Client: The target is an AraC-family transcriptional regulator from Bacteroidota: MNVEICLKGYLENRIVQAMDFIEKNYAEKIYLEDIAMEACLSKYHFIRIFKEINGITPHQYLTSVRIEKAKRLLEIEVAVAEVCFAVGFESITSFSMLFKRAAGVSPSFYLRQKDS

The starting antibody Fv is: VH: QVQLVQSGAEVKKPGASVKVSCKASGYIFRFQDINWVRQAPGQGLEWMGWIYPRDGTTNYAQKVQGRVTMTADTSTSTAYMDLRSLRSDDTAVYYCARLNWWNFLEGLDVWGQGTTVTVSS VL: DIVMTQTPLSLSVTPGQPASISCKSSQSYSSSDSDANFYWYLQKPGQPPQLLIYKVSNRASGVPDRFSGSGSGTDFTLKISRVEAEDVGIYYCMQDFRGRYTFGQGTKVEIK

The two are predicted to dock like this:
């Protein structure tokens, strides 16, 4: 077995562990150090490898997870301000901007839409 | 290189079932949705549903609800679409496609080569 | 159910000339010009579809800048500023409504 193949498998498993940590803890304040520690990597090594494997940074991934969870809460008619803080954003303005970029509409508009 | 490679063509009789596989490589499979889209001969694209491999969550198009089951095996990085009670109007090319939902680059950005399913008596 | 209507269904273009494809949704999703969950795909002859434009106006990686998307409300447009031989195929619009997707019926683009 090639040493590079074994090392790649090990690093990929560490990144998977970090991604699972993010998906479990997305609503909490997450420090990059905590994410890197879950992967058993230095902070700077972690960011580089995460981006090399996934094409995005750990922070970008966290934001994406939070927005997807926000969509689910809006679909069961949780109020926008409550959704914002429930998924881990600290600012309704930041939340609204990022949500609109991801979902194509503001959180308020998303909340008012009806399923067909 | 990100790739989705599908199983080979199938010929089935009405009332049978078909299971199409979609093997992913070049990315971490369990964290991106796999969508299934079909195309009848000479017709347009029709979305059938998606699965999120990490937790098995699915969303099916109403037209196939009750007849379709989508599954994923994260240990082999393979998604499956099982369509039951086949009818002649299920004859189509079936595609799997990855939905990239990260980093505001959303869309079906990687497609499999397609699997032809023919349903005839 | 959302219906996506493309016009024209077929388009024959002299090489180097512009082309324009319209897609109209039966239901408004967006409150502003550039924020709708609207996508464009190209299916070249004998190939699977490929992503061309996402979120109304953003080009996917590797898509030439002669392709542009625009629109708002229910009306969306794909423009090709200079059609080349490699642009031949069937163009599909798609809308994402709360994780459910609907394609337009397709527009076949051919070279004269």
């Amino acid at each position: 077995m090639n040493v590079e193949i074994c090392l790649k498998g090990y690093l990929e498993n560490r990144i998977v562990q970090a991604m699972d940590f993010i998906e479990k803890n997305y609503a909490e304040k997450i420090y990059l150090e905590d994410i890197a520690m879950e992967a058993c990597l230095s902070k700077y090594h972690f960011i580089r490898i995460f981006k090399e494997i996934n094409g995005i940074t750990p922070h970008q991934y966290l934001t994406s997870v939070r927005i997807e969870k926000a969509k689910r809460l809006l679909e069961i008619e949780v109020a926008v301000a409550e959704v914002c803080f429930a998924v881990g954003f600290e600012s309704i303005t930041s939340f609204s901007m990022l949500f609109k970029r991801a979902a194509g509409v503001s959180p308020s508009f998303y909340l008012r839409q009806k399923d067909s | 290189q990100v790739q989705l490679v599908q199983s080979g063509a199938e010929v089935k009789k009405p009332g049978a079932s078909v299971k199409v596989s979609c093997k992913a490589s070049g990315y971490i499979f369990r964290f991106q949705d796999i969508n299934w889209v079909r195309q009848a001969p000479g017709q347009g694209l029709e979305w059938m549903g998606w699965i999120y491999p990490r937790d098995g969550t699915t969303n099916y198009a109403q037209k196939v609800q009750g007849r379709v089951t989508m599954t994923a095996d994260t240990s082999t990085s393979t998604a499956y679409m099982d369509l039951r009670s086949l009818r002649s109007d299920d004859t189509a090319v079936y595609y799997c496609a990855r939905l990239n939902w990260w980093n505001f680059l959303e869309g079906l950005d990687v497609w499999g080569q397609g699997t032809t399913v023919t349903v005839s008596s | 159910d959302i219906v996506m209507t493309q016009t024209p269904l077929s388009l024959s273009v002299t090489p180097g000339q512009p082309a324009s494809i319209s897609c109209k949704s039966s239901q408004s999703y967006s409150s502003s010009d550039s924020d709708a969950n609207f996508y464009w795909y190209l299916q070249k002859p004998g190939q699977p579809p490929q992503l061309l434009i996402y979120k109304v106006s953003n080009r996917a990686s590797g898509v030439p800048d002669r392709f542009s998307g625009s629109g708002s409300g229910t009306d969306f447009t794909l423009k090709i500023s200079r059609v080349e031989a490699e642009d031949v195929g069937i163009y599909y619009c798609m809308q994402d409504f709360r994780g459910r997707y609907t394609f337009g019926q397709g527009t076949k683009v051919e070279i004269k």

Consultant: Every structure and binding outcome discussed here is computed rather than measured.

Client: Numbering each chain sequentially, does the first trial, heavy-chain p.Tyr52Phe, reduce affinity for the target?

Consultant: Yes, predicted affinity falls sharply. In CDR-H2, Tyr52 rests against target Glu23 and hydrogen-bonds to it. Phenylalanine keeps the ring but lacks the hydroxyl, and the variant has no reliable docking position, suggesting that this bond matters.

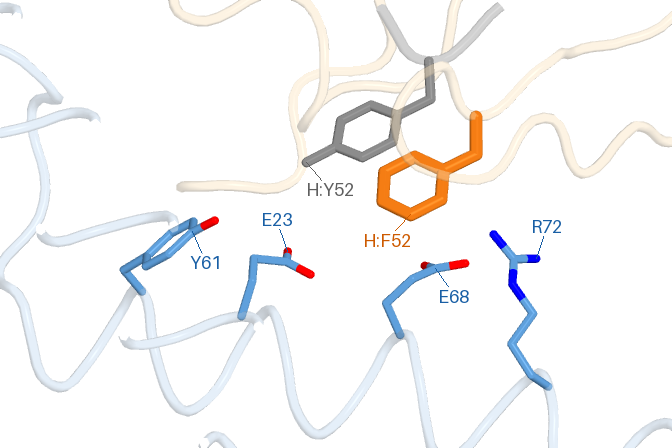
Heavy-chain p.Tyr52Phe, with the old side chain gray, the new one orange, and target Glu23, Tyr61, Glu68 and Arg72 blue. Dashes in these pictures mark polar contacts in a single prediction; only those that persist from model to model count as bonds in the text.

Client: What would you anticipate from heavy-chain p.Phe31Tyr?

Consultant: A large decline in predicted binding. Phe31 in CDR-H1 lies against Val16, Met19 and Glu23 on a target helix. With tyrosine, the complex becomes uncertain. The added hydroxyl may be hard to accommodate against this partly hydrophobic patch.

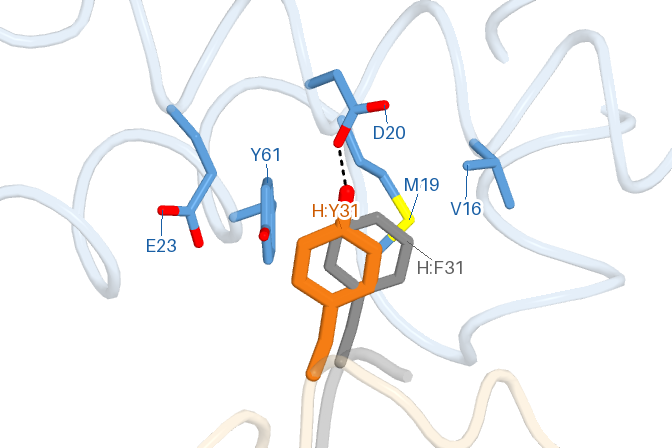
Heavy-chain p.Phe31Tyr beside target Val16, Met19 and Glu23.

Client: Characterise the effect of heavy-chain p.Arg30Tyr.

Consultant: Unfavourable: modelled binding suffers badly. Arg30 in CDR-H1 forms a salt bridge with target Asp20. Neutral tyrosine cannot replace that charge pairing, which may be why no dependable binding mode emerges.

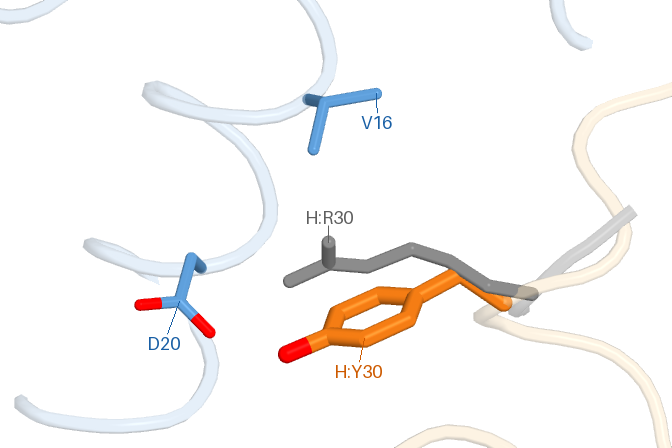
Heavy-chain p.Arg30Tyr with target Val16 and Asp20.

Client: What's the verdict on light-chain p.Lys55Glu?

Consultant: Unfavourable, with much weaker binding predicted. Lys55 in CDR-L2 hydrogen-bonds to the backbone of target Ala102, near a helix end. Glutamate cannot donate that bond and probably suits the carbonyl oxygens there poorly, though the variant's placement is unreliable. The starting design remains the baseline.

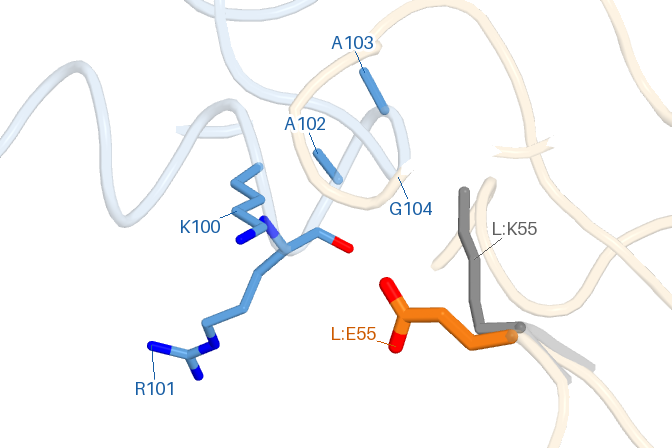
Light-chain p.Lys55Glu laid onto the earlier design's pose, near target Arg101, Ala102 and Ala103.

Client: Is light-chain p.Gly99Ser predicted to strengthen or weaken binding?

Consultant: Predicted to strengthen it, so it enters the baseline. Gly99 in CDR-L3 has no consistent target contact, while serine just grazes target Lys71, Arg72 and Tyr110. Such faint contacts hardly explain the gain; serine might also steady the loop, being less flexible than glycine.

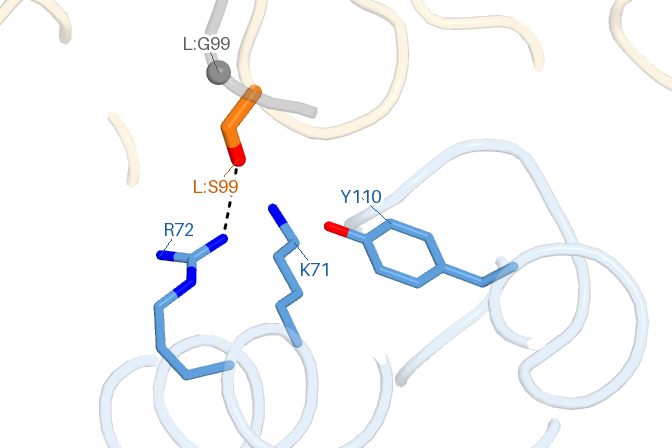
Light-chain p.Gly99Ser with target Lys71, Arg72 and Tyr110.

Client: Does light-chain p.Tyr29Ala reduce affinity relative to that baseline?

Consultant: No, computed affinity seems steady. Tyr29 in CDR-L1 leans on target Gly104, whereas alanine only brushes target Val105 and Phe109. Light-chain Ser31 gains packing against Phe109, perhaps offsetting two light-chain losses: Asp35's salt bridge to target Lys100 and Asn37's hydrogen bond to the target Ala102 backbone. The mutation is not kept.

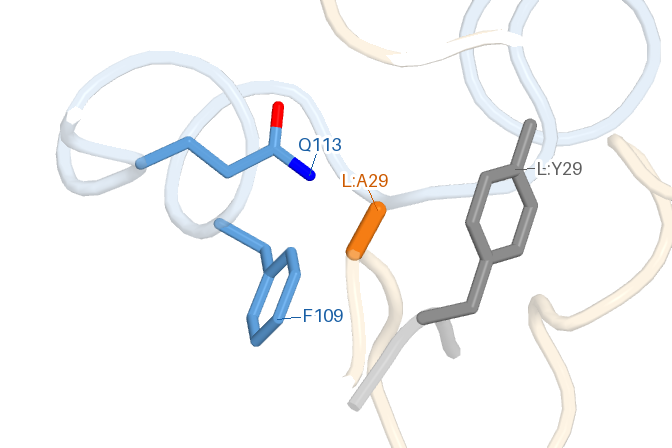
Light-chain p.Tyr29Ala, with the old binder laid onto the new pose, near target Phe109 and Gln113.

Client: What outcome would you expect from heavy-chain p.Tyr52Met?

Consultant: A steep predicted decline. Tyrosine's contacts with target Glu23 disappear, and methionine finds no lasting partner. Elsewhere in the heavy chain, Arg54 loses its salt bridge to target Asp20 and approaches the like-charged target Lys69, while Phe31 and Trp102 lose contact with target Val16 and Asn54, respectively. Tyr52 may therefore help position the surrounding interface.

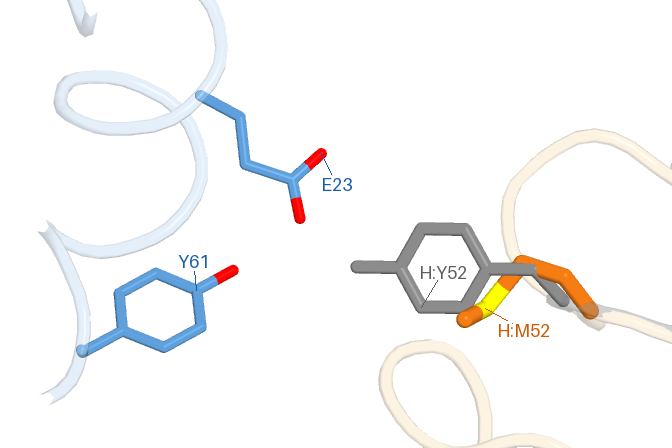
Heavy-chain p.Tyr52Met with target Glu23 and Tyr61.

Client: How would you characterise heavy-chain p.Tyr52Ile?

Consultant: Unfavourable: predicted binding suffers greatly, and the complex cannot be modelled with confidence. Like phenylalanine and methionine, isoleucine has no hydroxyl to offer target Glu23. Hydrophobic bulk alone appears insufficient here.

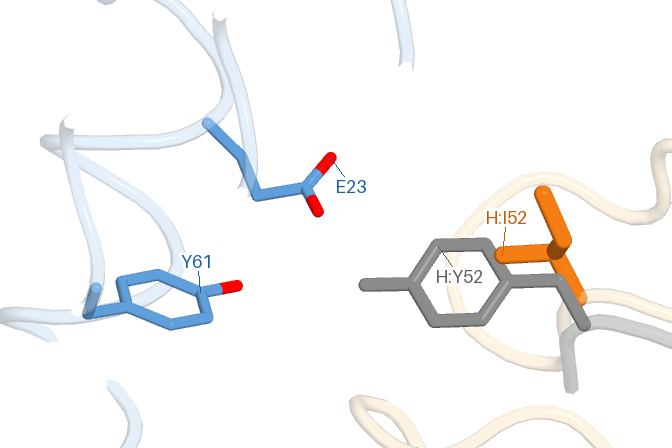
Heavy-chain p.Tyr52Ile with target Glu23 and Tyr61.

Client: What's the verdict on heavy-chain p.Asn103Glu?

Consultant: Unfavourable, with weaker binding expected. In the baseline, Asn103 in CDR-H3 has no stable contact. Glutamate touches target Ile56, hydrogen-bonds to target Gln60 and, through its backbone, to target Ser64. These added contacts do not explain the loss, although partly burying a charge could cost more than they return.

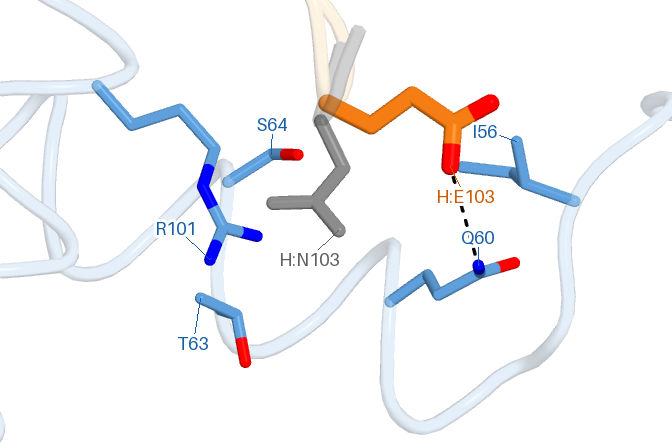
Heavy-chain p.Asn103Glu among target Ile56, Gln60 and Ser64.

Client: Should light-chain p.Arg98Ser strengthen or weaken binding?

Consultant: It is predicted to weaken it greatly. Arg98 in CDR-L3 lies along target Tyr110 and Gln113, hydrogen-bonds to both backbones and forms a salt bridge with target Asp115. Serine retains only the Tyr110 packing, and light-chain Asp35 loses its bridge to target Lys100. Both reach and charge seem important, and the baseline keeps arginine.

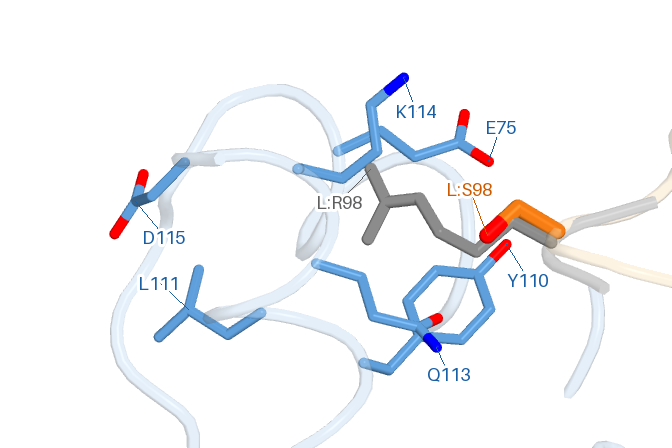
Light-chain p.Arg98Ser with target Tyr110, Gln113 and Asp115.

Client: Does light-chain p.Phe97His reduce affinity?

Consultant: No, modelled affinity stays about the same. Phe97 in CDR-L3 sits against target Phe109 and Gln113. Histidine gives up Phe109 but still touches Gln113 and adds a hydrogen bond to it, apparently an even trade. The baseline is unchanged.

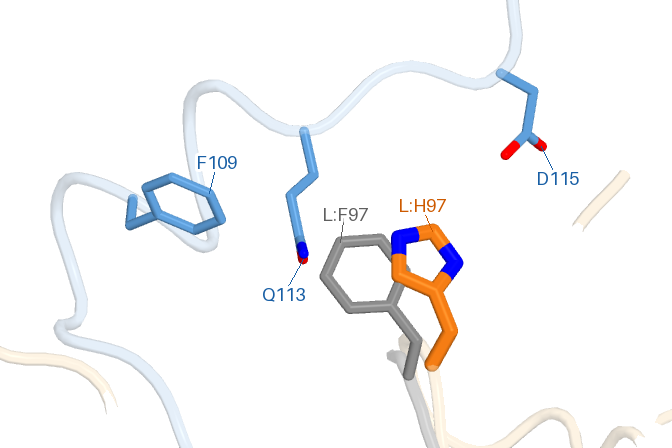
Light-chain p.Phe97His beside target Phe109, Gln113 and Asp115.

Client: What would you anticipate from a trial of light-chain p.Ser31Glu?

Consultant: An improvement in predicted binding, and it is carried forward. Ser31 in CDR-L1 scarcely reaches target Lys100. Glutamate forms a salt bridge with that lysine, fits against target Val105, Ser106 and Phe109, and hydrogen-bonds to Ser106's side chain and backbone. Its length and charge plausibly suit these hydrogen-bond donors.

Other light-chain contacts shift too. Tyr29 gains target Phe109 and Gln113, and Asp33 meets target Lys100. Meanwhile, Asp35 loses its Lys100 bridge, Asn37 its bond to the target Ala103 backbone, and Phe97 its Gln113 contact.

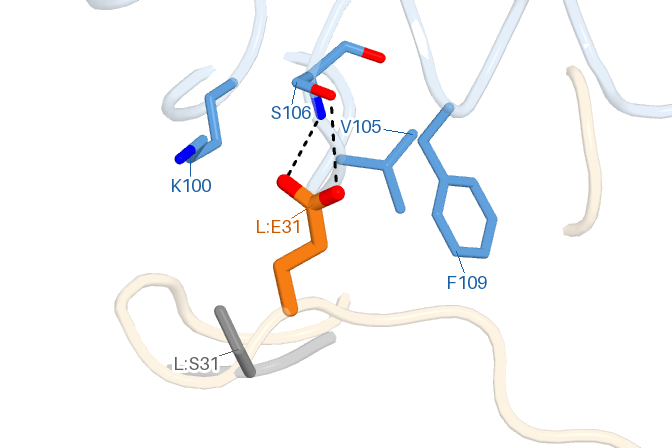
Light-chain p.Ser31Glu with target Lys100, Val105, Ser106 and Phe109.

Client: Characterise the effect of heavy-chain p.Asp33Tyr.

Consultant: Favourable: computed binding improves, making this the new baseline. Asp33 in CDR-H1 has no regular target partner, whereas tyrosine hydrogen-bonds to target Glu68. A long, neutral donor probably suits that acidic residue better than another carboxylate. Heavy-chain Trp101 also gains packing against target Tyr61, while light-chain Arg98 and Ser99 add hydrogen bonds to the target's Leu74 backbone and Tyr110, respectively.

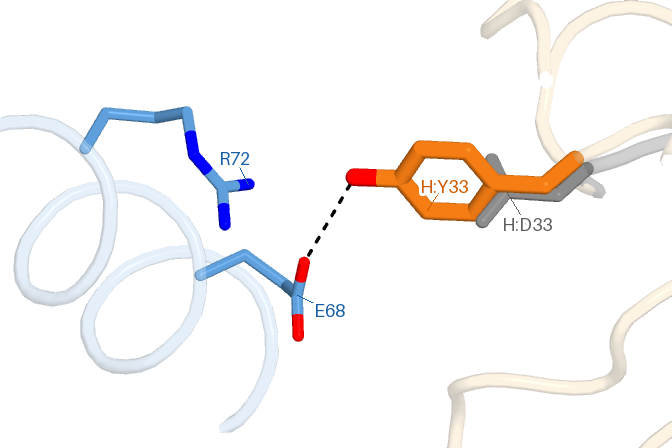
Heavy-chain p.Asp33Tyr near target Glu68 and Arg72.

Client: What's the verdict on heavy-chain p.Ile28Ser?

Consultant: Neutral. Predicted binding is essentially unchanged, so the baseline stands. Ile28 in CDR-H1 contacts target Glu12 and Val16, while serine merely skims Val16. Light-chain Glu31 gains a backbone-to-backbone hydrogen bond with target Gly104. The lost packing may be minor, or offset by that bond.

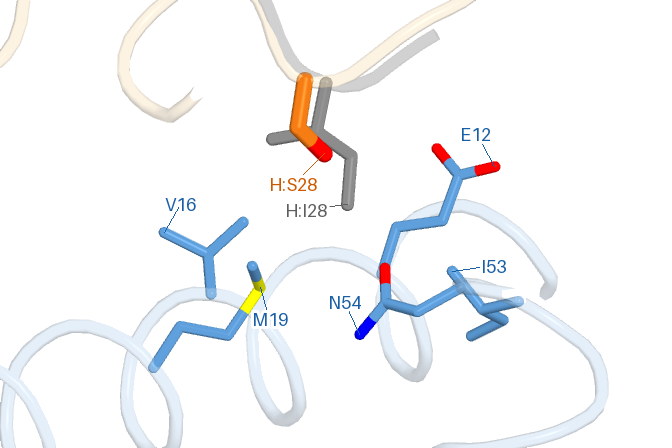
Heavy-chain p.Ile28Ser near target Glu12, Val16 and Ile53.

Client: Which design ranks best overall?

Consultant: The one combining light-chain p.Gly99Ser and p.Ser31Glu with heavy-chain p.Asp33Tyr. It is predicted to bind far better than the start, with a confidently modelled interface.

Its sequence is: VH: QVQLVQSGAEVKKPGASVKVSCKASGYIFRFQYINWVRQAPGQGLEWMGWIYPRDGTTNYAQKVQGRVTMTADTSTSTAYMDLRSLRSDDTAVYYCARLNWWNFLEGLDVWGQGTTVTVSS VL: DIVMTQTPLSLSVTPGQPASISCKSSQSYSESDSDANFYWYLQKPGQPPQLLIYKVSNRASGVPDRFSGSGSGTDFTLKISRVEAEDVGIYYCMQDFRSRYTFGQGTKVEIK

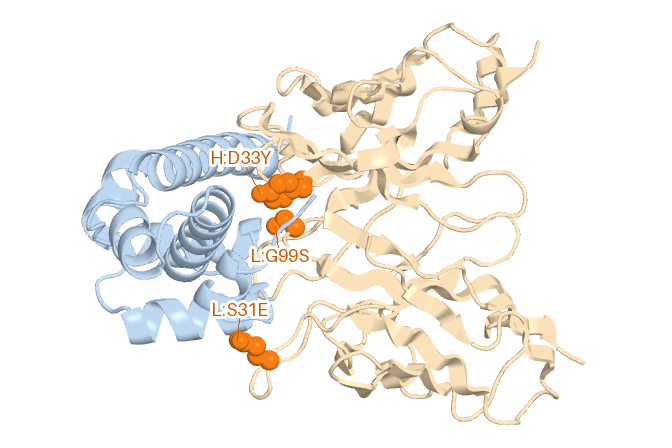
The whole final complex, with the target pale blue, the binder pale orange and side chains differing from the start as orange spheres.

Client: What does this target want from a binder?

Consultant: On the heavy chain, the predictions favour donors and positive charges facing the target's acids: Tyr52 at Glu23, Tyr33 at Glu68 and Arg30 at Asp20. Phe31 supplies a nonpolar ring against target Val16 and Met19. Heavy-chain Arg54 adds salt bridges, and Trp101 and Trp102 add broad packing, though no trial tests those three.

On the light chain, they favour long, positive Lys55 and Arg98 for bonding to the target backbone, Glu31 beside target Ser106, and small, polar Ser99, which hydrogen-bonds to target Arg72 and Tyr110 in the final model. Heavy-chain position 28 and light-chain positions 29 and 97 tolerate the mutations tried.

The predictions argue against nonpolar replacements for heavy-chain Tyr52, a hydroxyl on heavy-chain Phe31, glutamate at heavy-chain 103, and giving up the positive side chains at heavy-chain 30 or light-chain 55 and 98.